The target is an HMA domain-containing protein from Pseudomonadota.

Target sequence: MPTTTLVITGMQSDDCLRTVMNAIQDLPCIGYVDVSMTTGEATIEHTPMVSEGDIRAAIEGAGFPTK

Starting minibinder sequence: SLLRRVRAAIRLLQDILAFINRNLPGNRDLRATARSLIAFARRIDRIASSPGISPAGRRYAERLFRTALRHMAKFIPALEEATRDARTGHHHNN

Modelled complex:
């Protein structure tokens, strides 16, 4: 499965992490998701039918900028 | 109704998965996509079938289903292209 890595900024609490996880998993075709509160790094396994842009848009729509 | 549409989508995706397994057995990405869409649609079914679902819960399930439909709309042309490529034997230029 393709893997996207990106950095999420602005996560200040466990509630923020939950919101980010929910936003990613509201997309279809998402497999494994790992998000670090310490570094903001996210690793997302997905099919090619979901793009990095789809993932970024979901996270940013939830209120968290990505790099 | 939402449930009827979701269940019809699951049946279609299951037929597509069977087609991939018979005709495109080496295409792991299409098979993974079909399986993932089925799992996502089954999640929508579970949410929409919940006893006492609130109006907000129904709107959420409807939003997830619209997202699923958007991705299915991209999936069908990709499936058609892979089928054409397999029949012509041309894989290098995608």
């Amino acid at each position: 499965m393709p893997t996207t890595t990106l950095v999420i900024t602005g996560m200040q609490s466990d509630d923020c992490l939950r919101t980010v996880m929910n936003a990613i998993q509201d997309l279809p075709c998402i497999g494994y998701v790992d998000v670090s509160m310490t570094t903001g790094e996210a690793t997302i396994e997905h099919t090619p039918m979901v793009s990095e842009g789809d993932i970024r848009a979901a996270i940013e729509g939830a209120g968290f900028p990505t790099k | 109704s939402l449930l009827r549409r979701v269940r019809a989508a699951i049946r279609l995706l299951q037929d597509i998965l069977a087609f991939i397994n018979r005709n495109l057995p080496g295409n792991r990405d299409l098979r993974a996509t079909a399986r993932s869409l089925i799992a996502f649609a089954r999640r929508i079914d579970r949410i929409a079938s919940s006893p006492g679902i609130s109006p907000a819960g129904r709107r959420y399930a409807e939003r997830l289903f619209r997202t699923a439909l958007r991705h299915m709309a991209k999936f069908i042309p990709a499936l058609e292209e892979a089928t054409r490529d397999a029949r012509t034997g041309h894989h290098h230029n995608n």

All structures and effects on binding described here are computed, and none has been confirmed by experiment.

## Step 1: D29E/R63L

In the starting binder, the initial template, Asp29 (helix 2) rests against target Pro48, and Arg63 (helix 3) forms a salt bridge with target Asp26. Given D29E/R63L, the model expects diminished binding. The variant cannot be placed reliably. Leucine cannot pair with Asp26, a possible cause, although Glu29 may contribute.

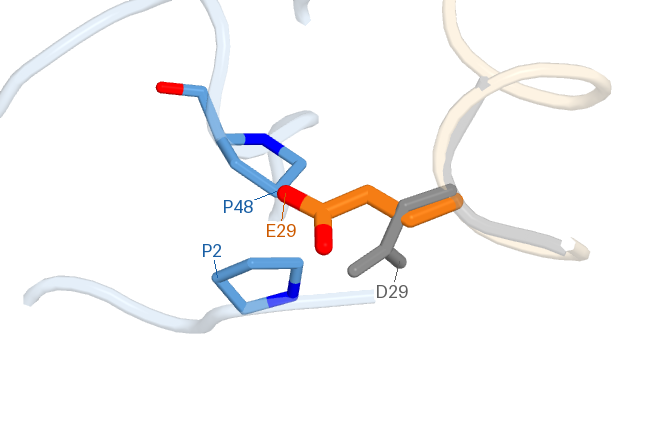
D29E near target Pro2 and Pro48, overlaid on the template's pose, with the old side chain gray, the new one orange and target residues blue. Throughout, dashed lines are the polar contacts of just the one model drawn; the text goes by what most predictions agree on, which may be fewer bonds.

## Step 2: D29R/R43M

Binder Asp29 adjoins target Pro48, while Arg43 (helix 2) bonds to the target's Gln25 backbone and Asp26 carboxylate. Variant D29R/R43M is predicted to lower affinity. No dependable pose emerges. Methionine lacks arginine's charge and hydrogen-bond donors, but the charge reversal at position 29 could also be responsible.

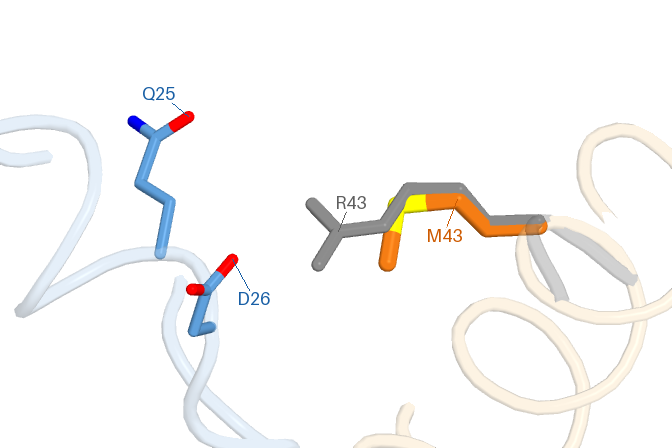
R43M near target Gln25 and Asp26, overlaid on the template's pose.

## Step 3: T33S

Binder Thr33 (helix 2) hydrogen-bonds to target Thr47 and lies against Thr47 and Met49. Carrying T33S, the binder far outperforms the template in predicted binding and replaces it. Serine preserves these interactions, and binder His71 now reaches target Val50. Removing a methyl group while keeping the hydroxyl may allow a closer fit.

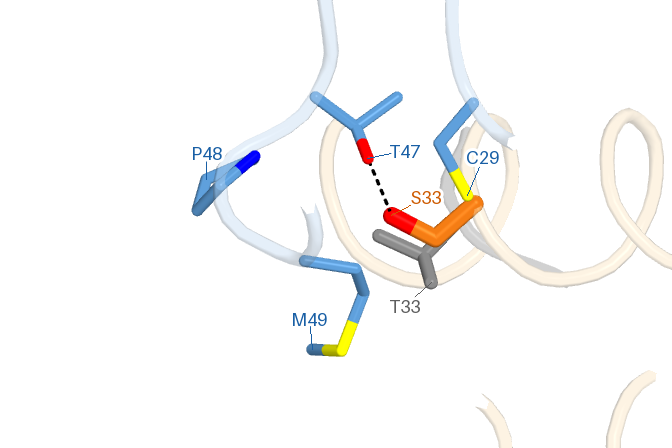
T33S with target Cys29, Thr47, Pro48 and Met49.

## Step 4: R43Q/Y60E

Binder Arg43 and Tyr60 (helix 3) both engage target Asp26, through a salt bridge and a hydrogen bond respectively. With R43Q/Y60E, predicted binding goes down sharply. The binder's position becomes uncertain. Removing a positive charge and adding a negative one probably makes this region inhospitable to the aspartate.

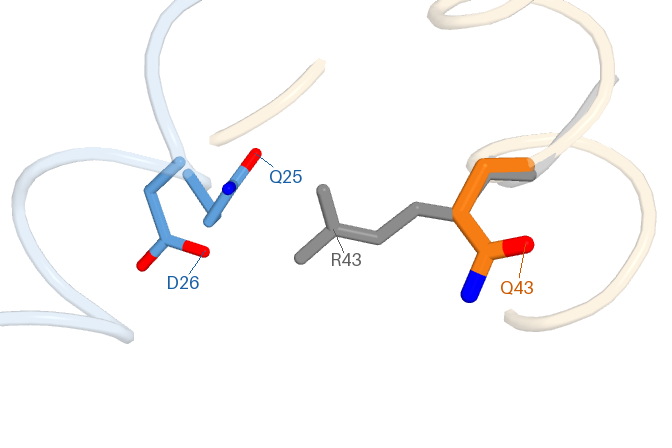
R43Q near target Gln25 and Asp26, overlaid on the template's pose.

## Step 5: Y60E

Here only binder Tyr60 changes, a residue that both leans on target Asp26 and hydrogen-bonds to it. With Y60E in place, the modelled binder plausibly binds far worse. Again no pose is trustworthy, so this substitution suffices for a large loss even with Arg43 intact. Glutamate gives up the ring and hydroxyl, and may also repel Asp26.

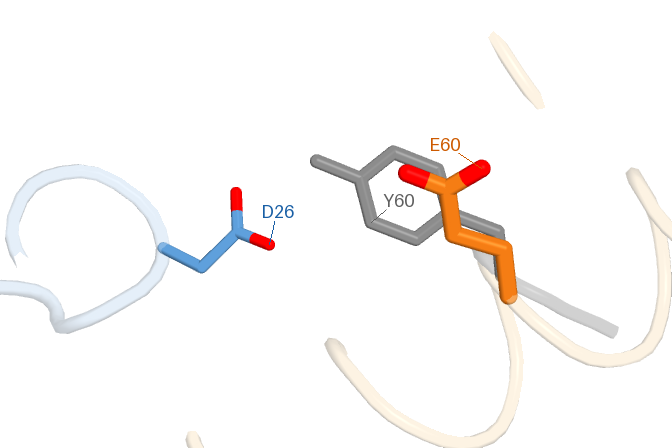
Y60E with target Asp26.

## Step 6: L37W/L64H

Binder Leu37 (helix 2) sits against the target's Pro28–Cys29 segment, and Leu64 (helix 3) against target Asp26. Given L37W/L64H, expected binding is greatly diminished. The model finds no convincing arrangement. Tryptophan may be too bulky or histidine too polar, and the two effects cannot be separated.

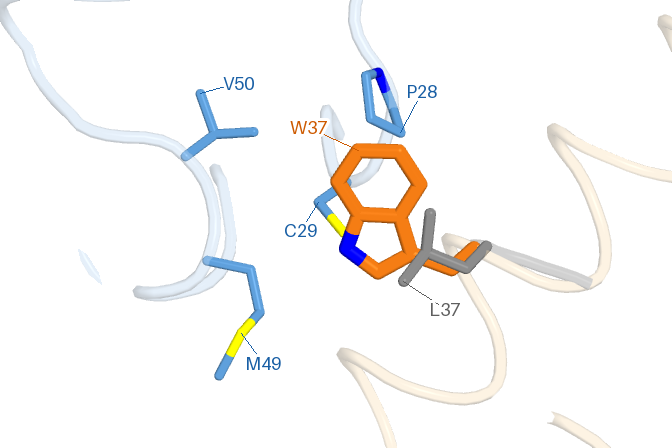
L37W near target Pro28, Cys29, Met49 and Val50, overlaid on the template's pose.

## Step 7: A32R/H71F

Binder Ala32 (helix 2) grazes target Thr47, while His71 (helix 3) touches target Pro28 and Val50 and hydrogen-bonds to Asp54. Variant A32R/H71F is predicted to enhance affinity greatly and becomes the template.

Arg32 only brushes target Met1 and Thr47, whereas Phe71 nestles among Leu27, Pro28, Met49, Val50 and Asp54. Binder Arg70 gains a salt bridge to Asp54, and Phe75 gains contact with Met49. Binder Leu37, Thr67 and Lys74 lose packing against Cys29, Pro28 and Met49, respectively. A nonpolar ring likely suits this largely hydrophobic patch, although neither substitution is tested alone.

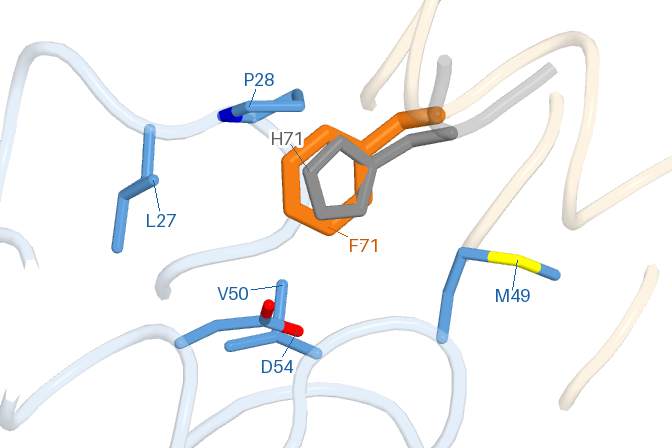
H71F with target Leu27, Pro28, Met49, Val50 and Asp54.

## Step 8: S33T

Binder Ser33 hydrogen-bonds to target Thr47 and touches Met49. With S33T, the binder underperforms the template in predicted binding. Threonine keeps both interactions, and the packing lost in step 7 returns, but binder Ser36 loses a hydrogen bond to the target's Cys29 backbone. As step 3 suggests, the extra methyl may disturb the seating of helix 2.

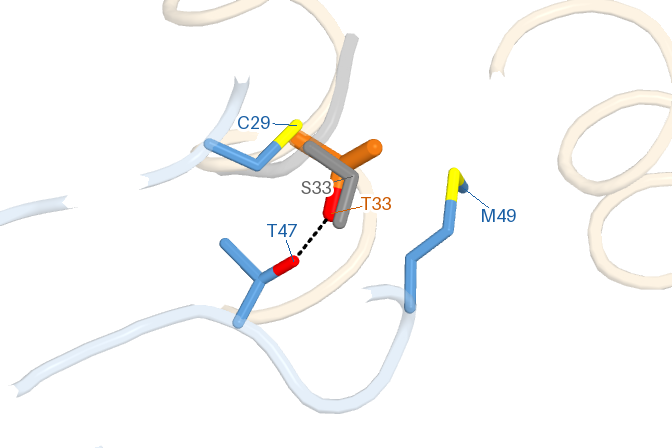
S33T with target Cys29, Thr47 and Met49.

## Step 9: I47L/K74R

Binder Ile47 (helix 2) has no consistent target contact, while Lys74 (helix 3) bonds to the target's Met49 backbone and Asp54 carboxylate. With I47L/K74R, predicted binding goes up, and this variant becomes the template. Leu47 likewise makes no lasting contact. Arg74 retains both bonds and also lies against Met49. Its broad guanidinium group may explain the gain, though an indirect effect of Leu47 remains possible.

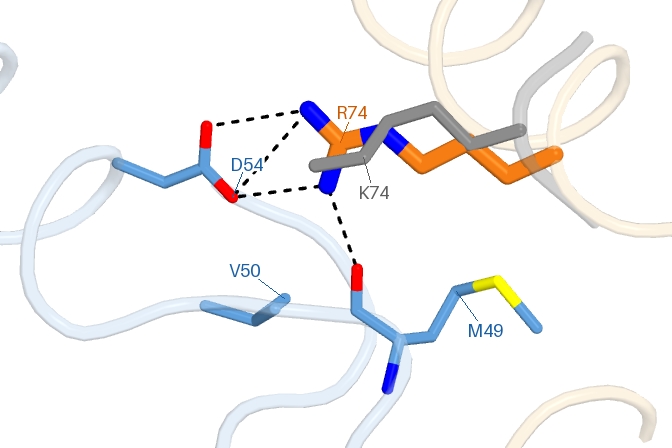
K74R with target Met49, Val50 and Asp54.

## Step 10: Y60K/F71R

Binder Tyr60 hydrogen-bonds to target Asp26, and Phe71 covers the patch around target Pro28 and Val50. With Y60K/F71R in place, the model suggests far weaker binding. Lys60 and Arg71 form salt bridges with Asp26 and Asp54, respectively, and binder Thr67 meets Pro28. However, position 71 loses Leu27, Met49 and Val50. The new charge pairs apparently cannot compensate for the lost aromatic packing.

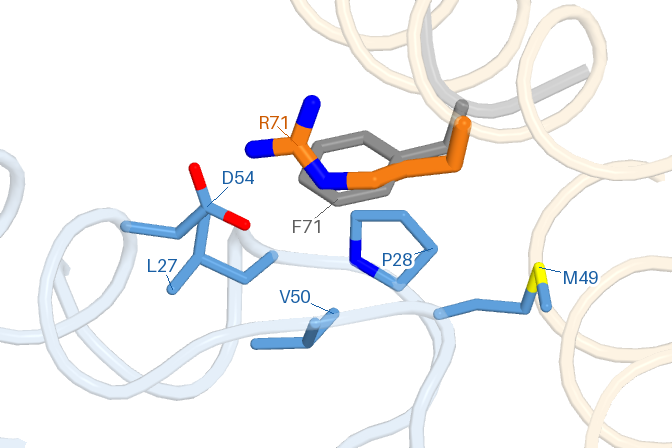
F71R with target Leu27, Pro28, Met49, Val50 and Asp54.

## Step 11: S36I/L64R

Binder Ser36 (helix 2) touches target Cys29 and hydrogen-bonds to its backbone, while Leu64 abuts target Asp26. Given S36I/L64R, the model expects much poorer binding. The pose is unresolved. Isoleucine removes the hydroxyl and adds bulk, and Arg64 may crowd the binder residues already surrounding Asp26; either could be the cause.

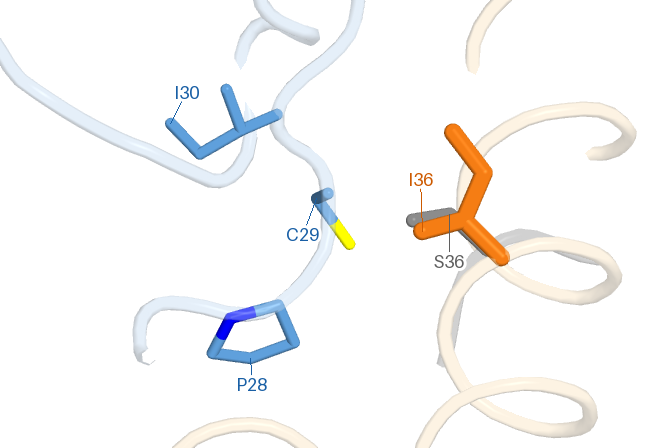
S36I with target Pro28, Cys29 and Ile30.

## Step 12: R70E/R74A

Binder Arg70 and Arg74, both on helix 3, form salt bridges with target Asp54, and Arg74 also holds Met49. Variant R70E/R74A is predicted to lower affinity substantially. Glu70 makes no stable target contact, and Ala74 only skims Met49. Depriving Asp54 of these positive partners is the likely reason.

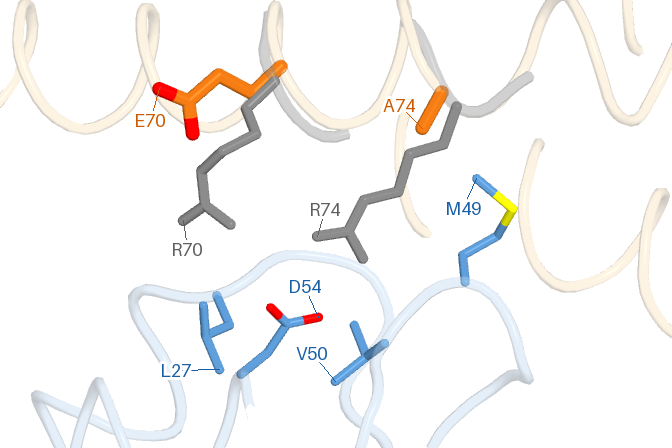
R74A and R70E with target Leu27, Met49, Val50 and Asp54.

## Step 13: Y60L/F71R

Binder Tyr60 contacts target Asp26, and Phe71 occupies the hydrophobic patch beside target Asp54. Carrying Y60L/F71R, the binder falls far short of the template in predicted binding. No credible complex is obtained. Leucine cannot hydrogen-bond to Asp26, and arginine probably suits the patch poorly, as in step 10. Their separate contributions are unknown.

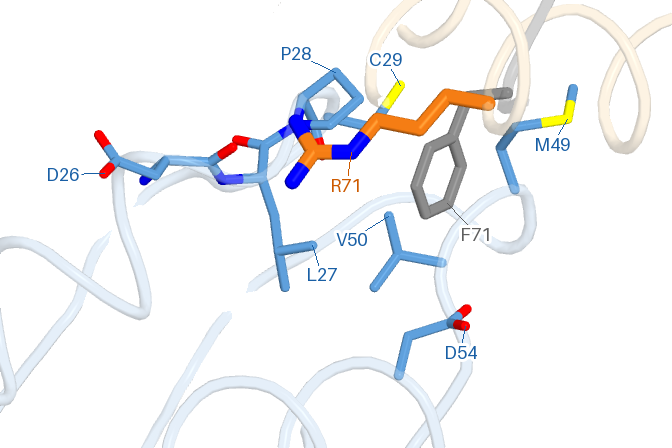
F71R near target Asp26 through Cys29, Met49, Val50 and Asp54, overlaid on the template's pose.

## Step 14: F40N

Binder Phe40 (helix 2) spans target Asp26, Leu27 and Pro28. With F40N, computed binding goes down. Asn40 reaches only Pro28. Binder Ser33 loses contact with Met49 and Arg43 loses its bond to the Gln25 backbone, although Leu37 gains Cys29 and Thr67 gains Pro28. The smaller, polar side chain probably covers this stretch too sparsely.

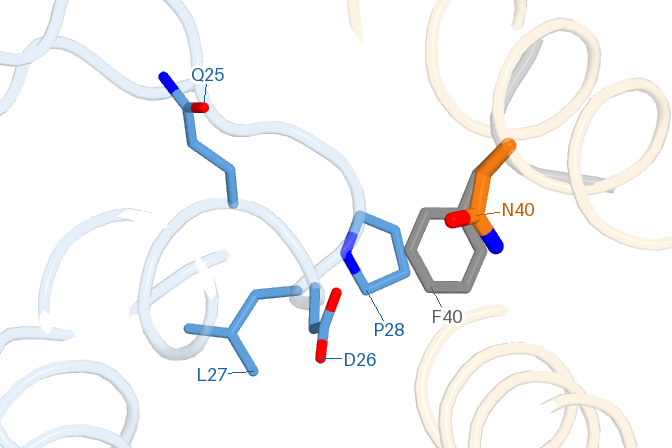
F40N with target Gln25, Asp26, Leu27 and Pro28.

## Step 15: L37A/T67V

Binder Leu37 rests on target Pro28, while Thr67 (helix 3) lightly touches target Asp26, Leu27 and Pro28. With L37A/T67V in place, the modelled binder plausibly binds much worse. Ala37 scarcely reaches Pro28, Val67 meets Asp54, and binder Ser33 loses packing against target Thr47. A gap beside Pro28 or a nonpolar group beside Asp54 could account for the loss.

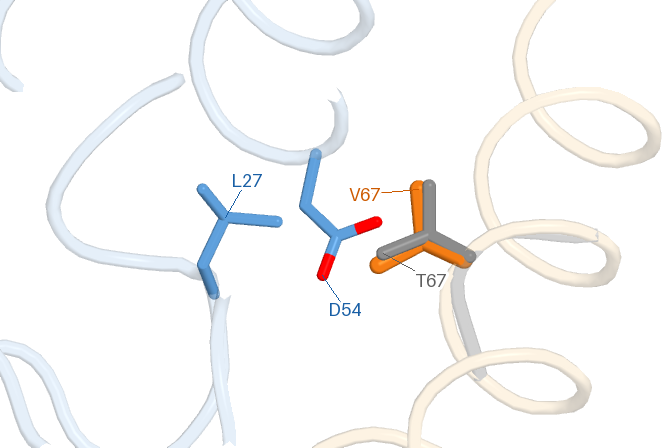
T67V with target Leu27 and Asp54, the template overlaid on the variant's pose.

## Step 16: F71W/R74Y

Binder Phe71 and Arg74 both contact target Met49 and Asp54. Given F71W/R74Y, expected binding is severely diminished. The model cannot settle on a pose. Tryptophan may overfill the space that phenylalanine occupies, while tyrosine cannot form the salt bridge to Asp54.

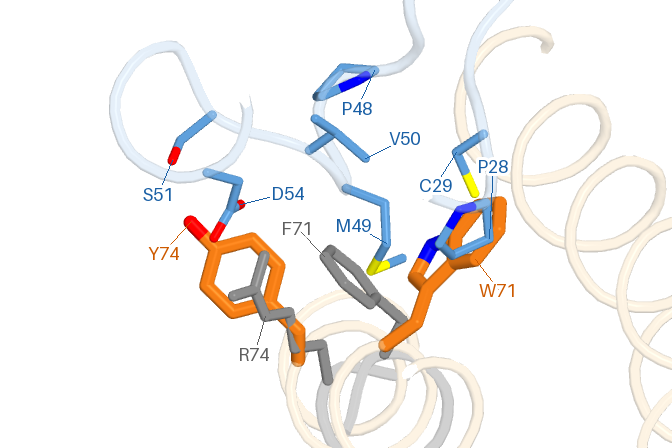
F71W and R74Y near target Pro28, Cys29, Pro48 through Ser51 and Asp54, overlaid on the template's pose.

## Step 17: R74I

Binder Arg74 links the target's Met49 backbone to Asp54. Variant R74I is predicted to lower affinity markedly. Ile74 has no persistent target contact, and a new contact between binder Leu37 and Met49 does not compensate. This isolated substitution supports a need for a long, positive side chain, consistent with steps 12 and 16.

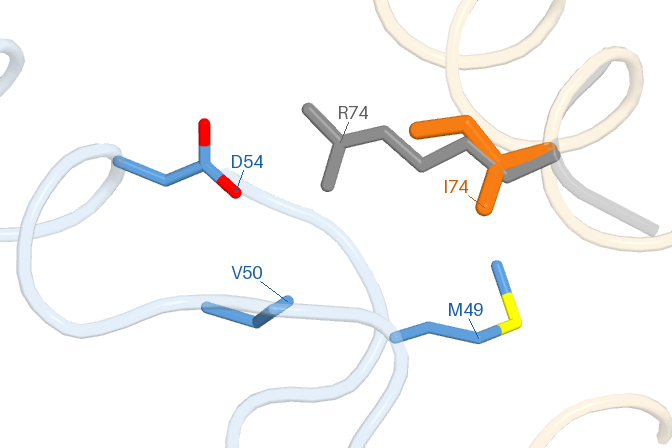
R74I with target Met49, Val50 and Asp54.

## Final design and target preferences

The best design is the template from step 9, carrying A32R/T33S/I47L/H71F/K74R. It is predicted to bind far better than the starting binder, with a confidently modelled interface.

Final sequence: SLLRRVRAAIRLLQDILAFINRNLPGNRDLRRSARSLIAFARRIDRLASSPGISPAGRRYAERLFRTALRFMARFIPALEEATRDARTGHHHNN

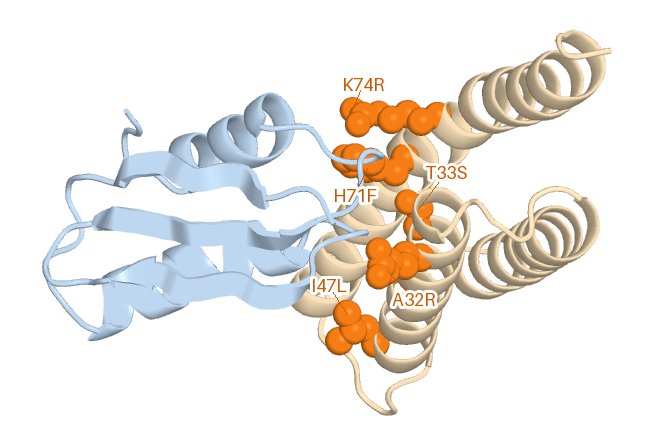
The final complex, with the target pale blue, the binder pale orange and side chains that differ from the start as orange spheres.

The predictions favor a nonpolar center flanked by partners for the target's aspartates. Binder Leu37, Phe40 and Phe71 surround target Pro28, with Phe71 extending to Met49 and Val50. Target Asp26 is best served by binder Tyr60, Arg43 and Arg63, with Leu64 alongside, and target Asp54 by binder Arg70 and Arg74. Small hydroxyl side chains suit binder positions 33 and 36, where they bond to target Thr47 and the Cys29 backbone.

Single substitutions argue against threonine at binder position 33, asparagine at 40, glutamate at 60 and isoleucine at 74. Paired substitutions, with less certain attribution, argue against resizing Leu37, replacing Ser36 or Leu64, removing the arginines facing either aspartate, and exchanging Phe71 for a charged or larger residue.